# Designing a minibinder against an endoplasmic reticulum transmembrane protein

The target is an endoplasmic reticulum transmembrane protein from Euteleosteomorpha, possibly just one domain of it. Its site is a mostly helical surface, with hydrophobic side chains flanked by polar and charged ones.

Target sequence: MKRVVTLINQLAAASASTAAFQAQADASNKAAEKYMEDNDLLKKALMEGKGDKATAEGMELLRGEVEKLKEHVKLSEAALKASHSEADVLKKQMDGIAREYDRLLREHQELQATSSQLFSDSKKETIRVIKANMAALKMLVF

Starting binder, 71 residues: SDKEREIRELIRQINRNIAILKRVASGATGLSPVERHREKPKIARIIIKLLMALMKAQDELDEELKRAAGQ

The two are predicted to dock like this:
Amino acid sequence: MKRVVTLINQLAAASASTAAFQAQADASNKAAEKYMEDNDLLKKALMEGKGDKATAEGMELLRGEVEKLKEHVKLSEAALKASHSEADVLKKQMDGIAREYDRLLREHQELQATSSQLFSDSKKETIRVIKANMAALKMLVF
Amino acid sequence: SDKEREIRELIRQINRNIAILKRVASGATGLSPVERHREKPKIARIIIKLLMALMKAQDELDEELKRAAGQ
Repeated sequence: MKRVVTLINQLAAASASTAAFQAQADASNKAAEKYMEDNDLLKKALMEGKGDKATAEGMELLRGEVEKLKEHVKLSEAALKASHSEADVLKKQMDGIAREYDRLLREHQELQATSSQLFSDSKKETIRVIKANMAALKMLVF
Repeated sequence: SDKEREIRELIRQINRNIAILKRVASGATGLSPVERHREKPKIARIIIKLLMALMKAQDELDEELKRAAGQ
């Protein structure tokens, strides 16, 4: 129970962080593209016989930075996939509640047809509460 | 009945938690956007568990009343 509750909390937090992970990945990709352009310029200078130790060292530093940004993008994309999977779990739980609501509503309509007032009053309140809270959760959380 | 009392208690707890969720979502708690993002799912899970318990308790009450009515 404790471990399952912790996992559910992590899943919900990660799913709502999807936009942040995507923005980080986009920024890293943009920076990597710029660094690759700079590296190409240094590479041309090196091939034209202007290569010296400082130019070669500059190319190696830029290559290192590109590799770091590629790894950051890879990690951000993995986090985005995990966040998507976590959001799917919560959505399936809400779909399950919706199916149970539909069943309870059908049973309530059958009880009303039999004129069982006591059964109808109790179930009516339960159905109302479930409907209101499903709507509130969709509005405030998703 | 005891089951009816349980149902009313569950509804009371659901009403408390939805009120808390509304406060968090509206910003009335003073939480930052990141903190609100973190807190909203926690409260949602509590409400979902209570809704599941409420549906189970309602089914049990329905069965109890059917037996008492000879149905």

Initially, the binder's first helix lies along target Val129, Ala136 and Leu140, while its second runs from target Ser17 past Ile97 and Ile130 to Lys123. All structures and binding outcomes here come from prediction, and none has been measured. Each trial modifies the working design, meaning the best so far, and is compared with it. Substitutions are always in the binder.

## Trial 1

Ile14→Val + Lys40→Ser ranks worse, so the starting binder remains the working design. Ile14 rests against target Val129, and Lys40 hydrogen-bonds to the backbone of target Leu140. Both replacements are shorter and may fall short of those partners, but the variant has no reliable pose to check.

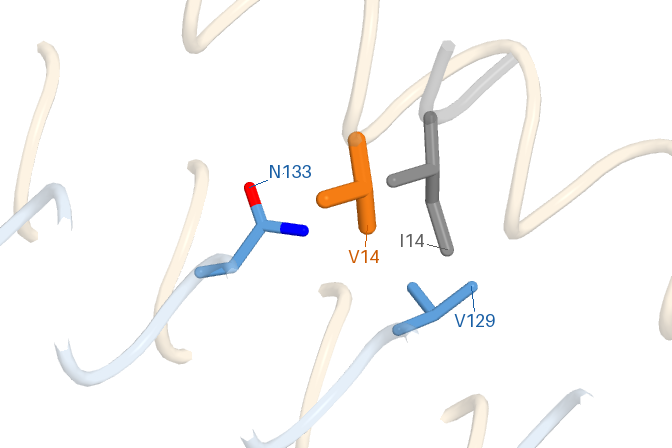
Ile14→Val near target Val129 and Asn133, with the old side chain gray, the new one orange and target residues blue. In every panel, a dashed line is a polar contact in that particular model; a bond that most other predictions lack is treated as absent in the text.

## Trial 2

Arg23→Tyr + Val34→Ile + Met55→Ile ranks far better and becomes the working design. Position 23 has no consistent target contact either way. The larger Ile34 reaches target Ala20. Ile55 keeps methionine's contacts with target Glu100, Leu104 and Ile130 but gives up Ile97, and binder His37 stops touching target Ala16. Added packing at 34 or a stiffer hydrophobe at 55 could help, though neither is tested alone.

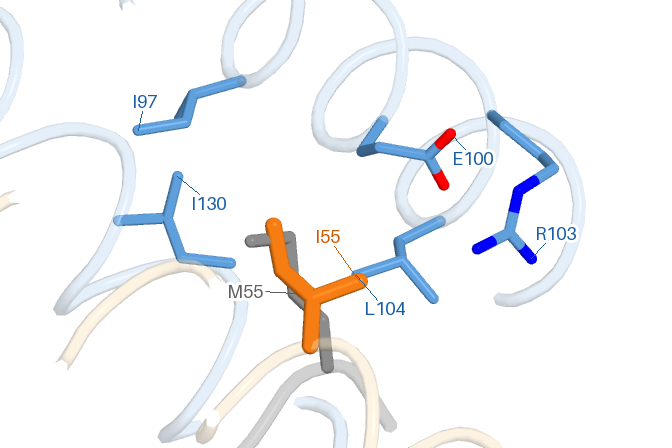
Met55→Ile among target Ile97, Glu100, Leu104 and Ile130.

## Trial 3

Leu51→Phe + Gln58→Phe is computed to be strongly unfavorable. Leu51 nestles among target Ile97, Ile130 and Asn133, while Gln58 hydrogen-bonds to target Ser122 and Thr126. No dependable pose emerges. A ring may crowd the first spot, and phenylalanine's side chain cannot supply the hydrogen bonds at the second.

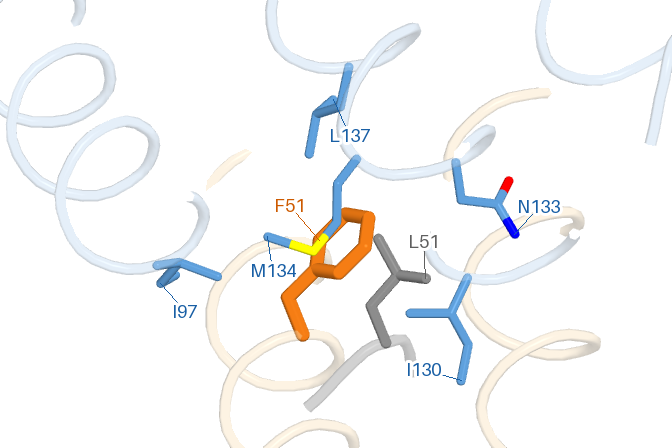
Leu51→Phe beside target Ile97, Ile130 and Asn133.

## Trial 4

With Lys22→Ala + Arg38→Lys, the design ranks far worse. Lys22 leans on target Leu140, which alanine only grazes. Neither residue at 38 holds a target contact, and binder Ile14 gains one with target Asn133. These small changes do not explain so large a drop.

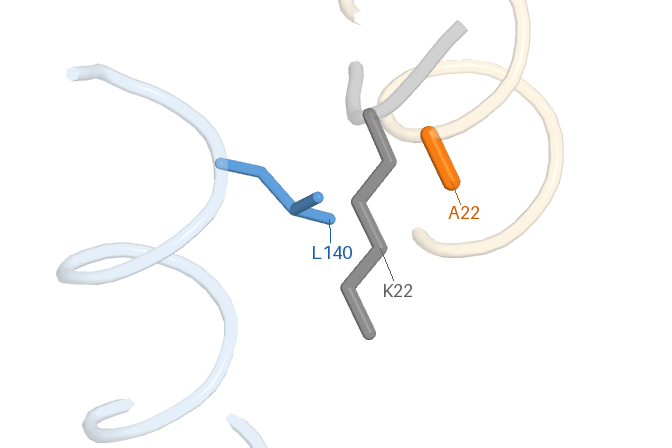
Lys22→Ala next to target Leu140.

## Trial 5

Ile11→Val + Leu21→Ala + Leu65→Phe also ranks far worse. On the first helix, Ile11 covers target Val129, and Leu21 covers target Leu140 and Val141. Leu65 only brushes the target loop at Leu118 and Ser120. Trimming two hydrophobic contacts is a plausible cause, although the variant's placement is too uncertain to confirm it.

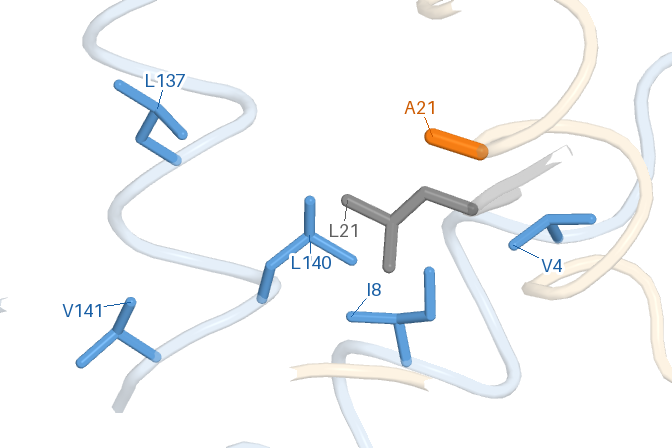
Leu21→Ala near target Leu137, Leu140 and Val141.

## Trial 6

The combination Ile14→Val + Pro33→Asp + Asp62→Glu is computed to be highly unfavorable, with no trustworthy pose. Pro33 hardly meets target Ala20, while Asp62 forms a salt bridge with target Lys123 close to the like-charged Glu107. Glutamate keeps the charge but may position it less well. Val14 has now appeared in two losing variants, always with other changes.

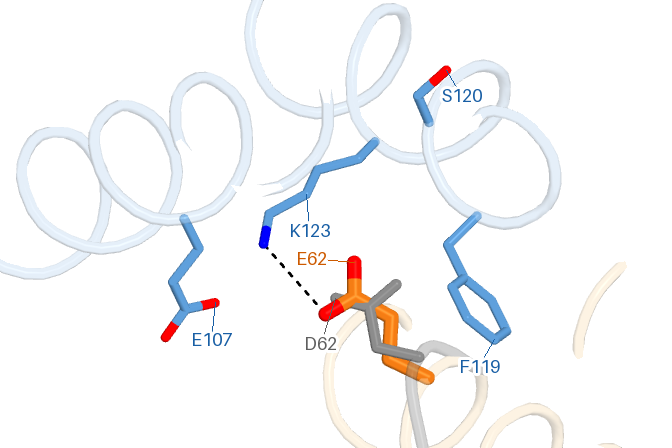
Asp62→Glu near target Glu107 and Lys123.

## Trial 7

Ile48→Met + Asp59→Glu ranks worse. Met48 retains isoleucine's contacts with target Gln93, Met94 and Ile97 and adds Leu90, Leu137 and Phe142. Glu59, however, loses aspartate's salt bridge to target Arg103 while staying near the negative Glu100. Binder Ile55 also cedes its contact with target Leu104 to binder Gln58. The lost charge pair may outweigh the wider packing, or methionine may simply fit less well.

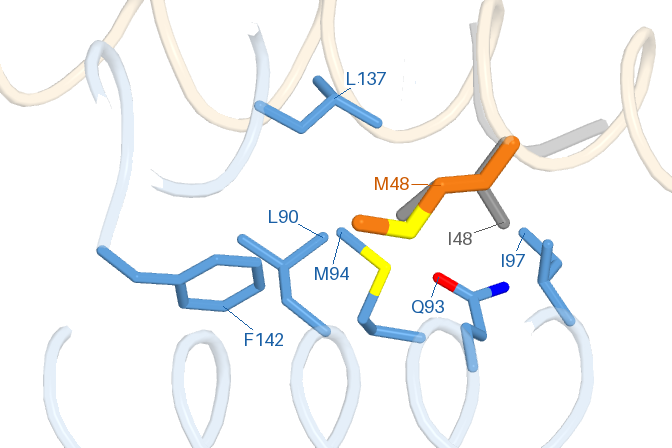
Ile48→Met among target Leu90, Gln93, Met94, Ile97, Leu137 and Phe142.

## Trial 8

Ile34→Met + Gln58→Leu is computed to be very unfavorable. Ile34 sits against target Ala20, and methionine is a more flexible replacement. Leucine is roughly glutamine's size but lacks the amide that bonds to target Ser122 and Thr126. That loss is a reasonable suspect, though the model cannot place this variant with confidence.

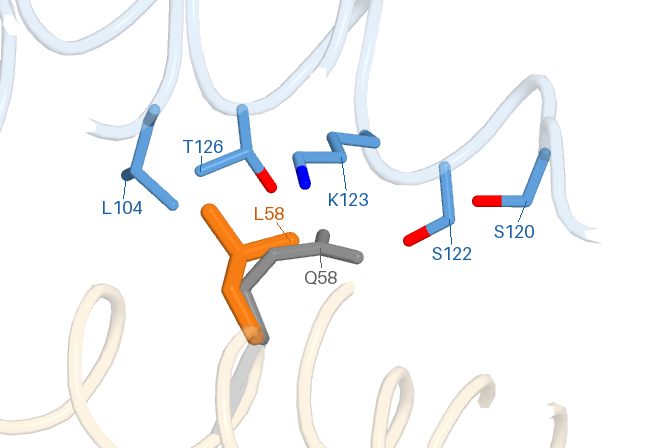
Gln58→Leu, overlaid on the earlier pose, near target Ser122, Lys123 and Thr126.

## Trial 9

Lys22→Phe + Arg38→Asp + Gln58→Ala ranks far worse and yields no convincing complex. It puts a ring where lysine meets target Leu140, reverses a charge that has no regular target partner, and removes the amide facing target Ser122 and Thr126. Alanine is unlikely to crowd anything, so any harm at 58 would more likely reflect missing interactions.

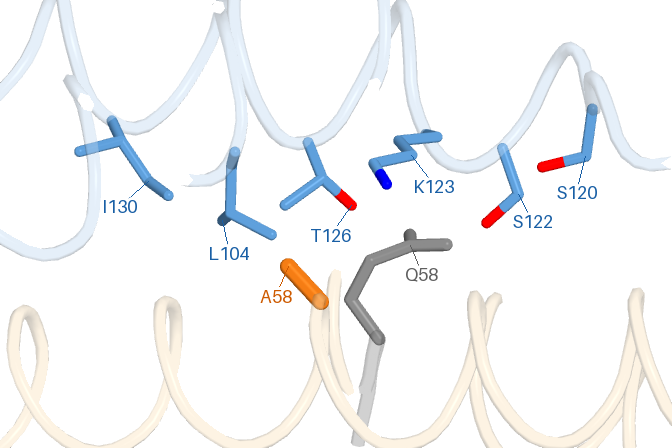
Gln58→Ala, overlaid on the earlier pose, near target Ser122, Lys123 and Thr126.

## Trial 10

Pro41→Asn + Leu61→Tyr is computed to be favorable and is carried forward. Pro41 only skims target Glu86 and Leu90, whereas Asn41 settles against both. Likewise, Tyr61 turns a marginal contact with target Ser122 into real packing. Both suit partly polar surroundings, and removing proline may also relax the second helix, but their contributions cannot be separated. Binder Lys22 loosens its contact with target Leu140, suggesting that this contact is dispensable.

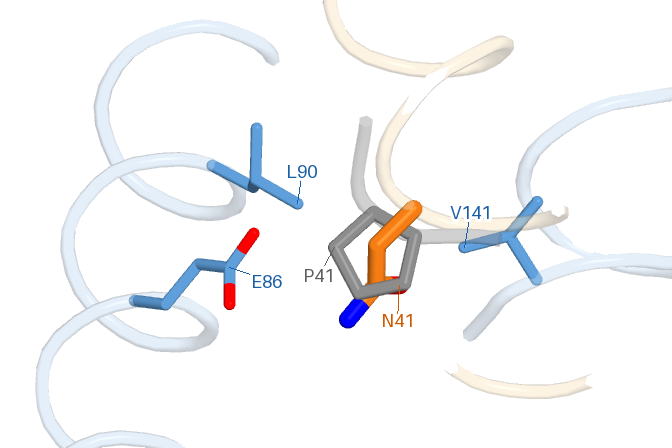
Pro41→Asn beside target Glu86, Leu90 and Val141.

## Trial 11

Ile34→Val + Ile55→Lys ranks far worse than the new working design, with no settled pose. Ile34, which now lies against target Phe21, loses a methyl group. Ile55 gives way to a charged residue beside target Leu104 and Ile130. Although target Glu100 is close, burying lysine against those hydrophobes is probably costly.

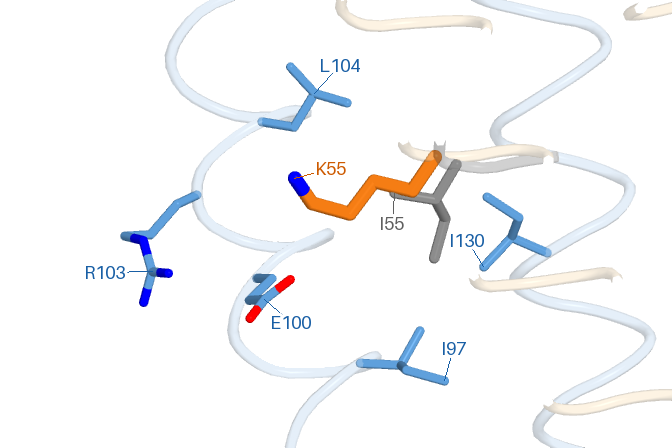
Ile55→Lys among target Glu100, Arg103, Leu104 and Ile130.

## Trial 12

For Ile14→Met + Leu54→Phe + Ile55→Phe, the computed outcome is strongly unfavorable. Ile14 and Leu54 share target Val129, Leu54 also meets target Thr126, and Ile55 adjoins target Leu104 and Ile130. All three replacements are hydrophobic, so shape is the likelier problem. Two adjacent rings may not fit, but there is no credible pose to show a clash.

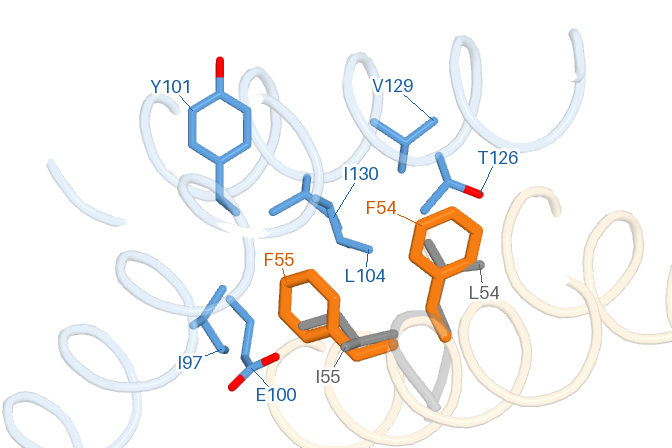
Leu54→Phe + Ile55→Phe, overlaid on the earlier pose, near target Leu104, Thr126, Val129 and Ile130.

## Trial 13

His37→Thr + Ile48→Met + Gln58→Ser ranks far worse. His37 hydrogen-bonds to target Ser17 and Ser83 and rests on Phe21, whereas threonine scarcely reaches Ser17. Ser58 loses glutamine's hydrogen bonds and only grazes target Lys123 and Thr126. Met48 spreads out as in trial 7, and binder Lys22 and Leu65 gain packing. Those additions apparently cannot replace two polar anchors.

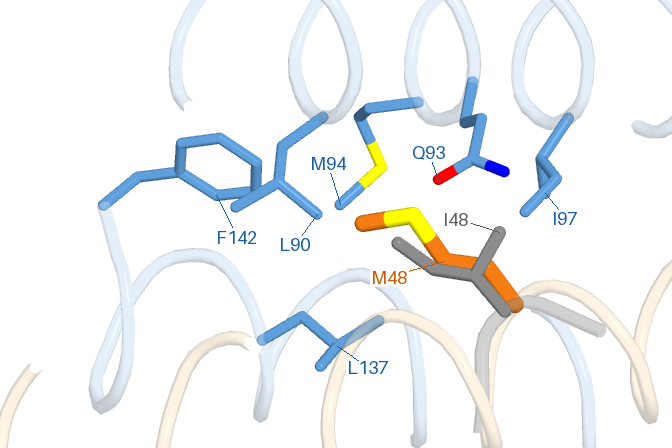
Ile48→Met surrounded by target Leu90, Met94, Ile97, Leu137 and Phe142.

## Trial 14

Lys22→Asp + Gln58→Lys is computed to be highly unfavorable and leaves the pose unresolved. Lys22 is by now only marginally in contact with target Leu140, so its charge reversal is hard to judge. At 58, lysine replaces a neutral amide with a positive charge next to target Lys123, which could add repulsion to disrupted hydrogen bonding.

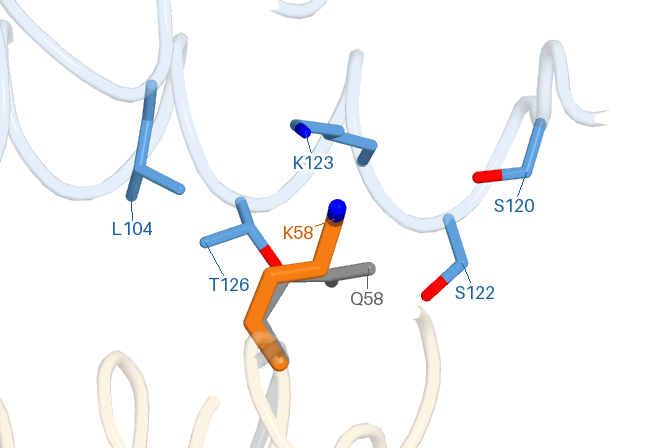
Gln58→Lys, overlaid on the earlier pose, near target Ser122, Lys123 and Thr126.

## Trial 15

The pair Lys22→Met + Leu54→Glu ranks far worse, and the binder shifts. Met22 packs against target Leu140, but Glu54 leaves leucine's partners, target Thr126 and Val129, to hydrogen-bond with target Tyr101. Binder Ile11 and Ile14 lose target Val129 too, and binder Ile18 moves from target Ala136 to Asn133. A carboxylate seems poorly suited to this hydrophobic cluster.

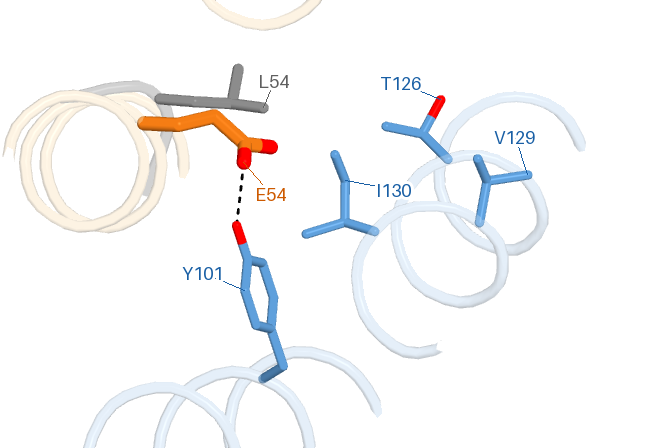
Leu54→Glu with target Tyr101, Thr126, Val129 and Ile130.

## Trial 16

Ile48→Ser + Leu65→Tyr is computed to be very unfavorable. The pose changes, and Ser48 hydrogen-bonds to target Asn9 instead of covering Gln93, Met94 and Ile97. Tyr65 bonds to target Gln117, where leucine only brushed the loop, while binder His37 loses target Phe21 and Ser83. Removing a central hydrophobe plausibly lets the binder slide, despite the new hydrogen bonds.

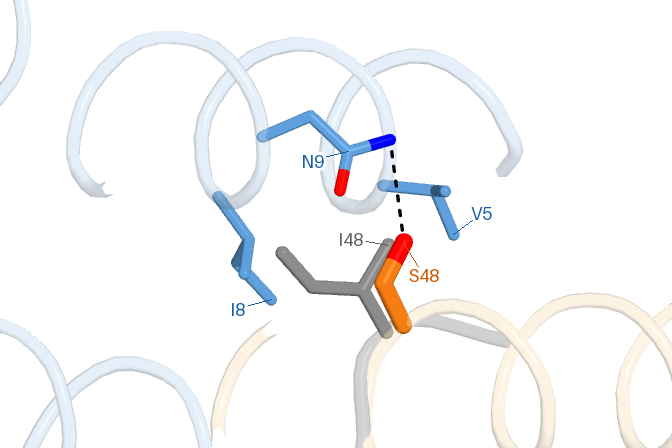
Ile48→Ser near target Val5, Ile8 and Asn9, with the old binder overlaid on the new pose.

## Trial 17

His37→Tyr + Leu54→Lys ranks far worse, without a reliable complex. Tyrosine keeps a ring at 37 but is probably too long to reproduce histidine's bonds to target Ser17 and Ser83. Lysine, like glutamate before it, brings charge to the position covering target Thr126 and Val129. Either substitution could be responsible.

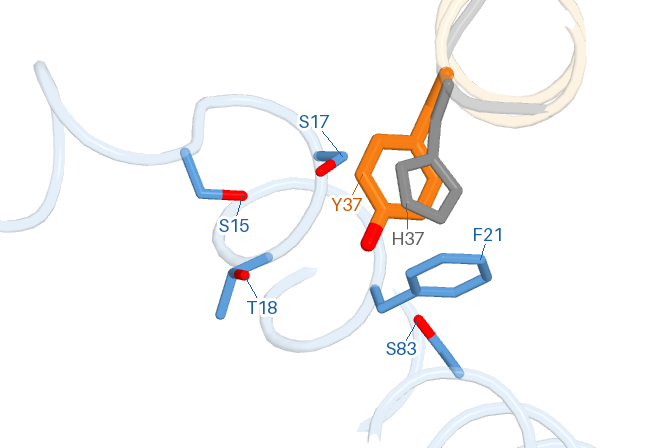
His37→Tyr, overlaid on the earlier pose, near target Ser17, Phe21 and Ser83.

## Trial 18

Ile47→Trp + Tyr61→Asn + Ala69→Gln is computed to be strongly unfavorable. Trp47 keeps isoleucine's contact with target Leu137, adds Ala136 and hydrogen-bonds to Asn133. Meanwhile, Asn61 barely reaches target Ser122, and Gln69 loses alanine's faint contact with the target loop. Binder Ile14, Asn41 and Arg45 lose packing against target Val129, Glu86 and Leu90, respectively. The bulky indole may disturb the wider fit, though losing Tyr61 could matter too.

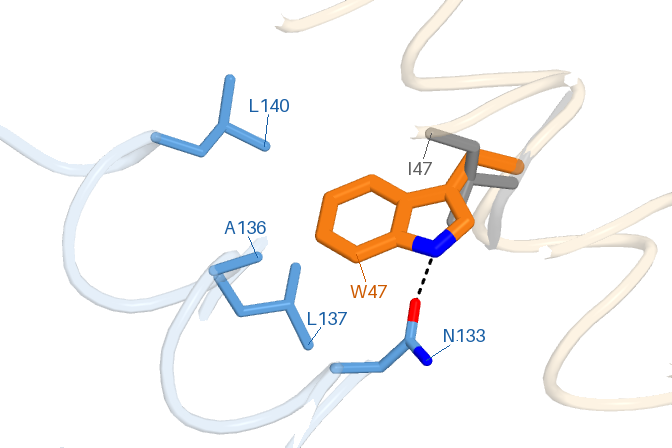
Ile47→Trp beside target Asn133, Ala136, Leu137 and Leu140, with the old binder overlaid on the new pose.

## What this target wants from a binder

The best design comes from trial 10 and carries Arg23→Tyr + Val34→Ile + Pro41→Asn + Met55→Ile + Leu61→Tyr. It ranks far better than the start, with a confidently predicted interface.

Final sequence: SDKEREIRELIRQINRNIAILKYVASGATGLSPIERHREKNKIARIIIKLLMALIKAQDEYDEELKRAAGQ

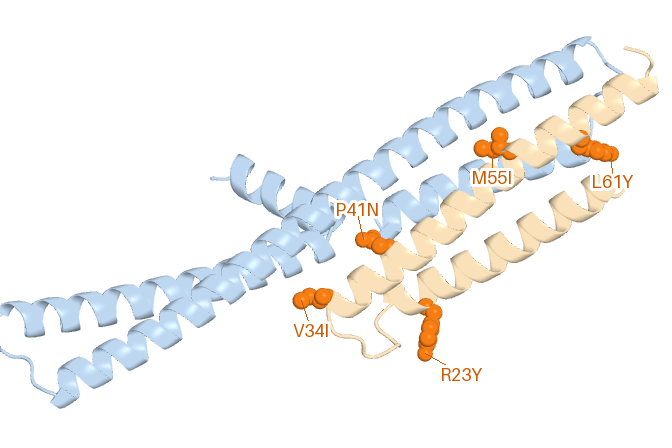
The final complex, with the target pale blue, the binder pale orange and side chains that differ from the start as orange spheres.

Every trial changes several residues, so preferences at single positions are inferences. The predictions favor a core of medium-sized aliphatic side chains. Binder Ile11, Ile14 and Leu54 gather around target Val129, while binder Leu21 covers target Leu140 and Val141. Binder Ile47, Ile48, Leu51 and Ile55 line the stretch formed by target Leu137, Met94, Ile97, Ile130 and Leu104.

Around that core, they favor polar groups with the right reach: binder His37 for target Ser17 and Ser83, and binder Gln58 for target Ser122 and Thr126. Binder Lys40 bonds to the target Leu140 backbone, and binder Arg45, Asp59 and Asp62 pair with target Glu86, Arg103 and Lys123, respectively. Binder Ile34, Asn41 and Tyr61 fill out the edges.

The changes to avoid, judging by the variants that rank worse, are shrinking the core hydrophobes, placing charge at 54 or 55, adding aromatic bulk at 47, 51, 54 or 55, and replacing His37 or Gln58. Extra local contacts do not improve predicted binding here when established ones are lost along the way.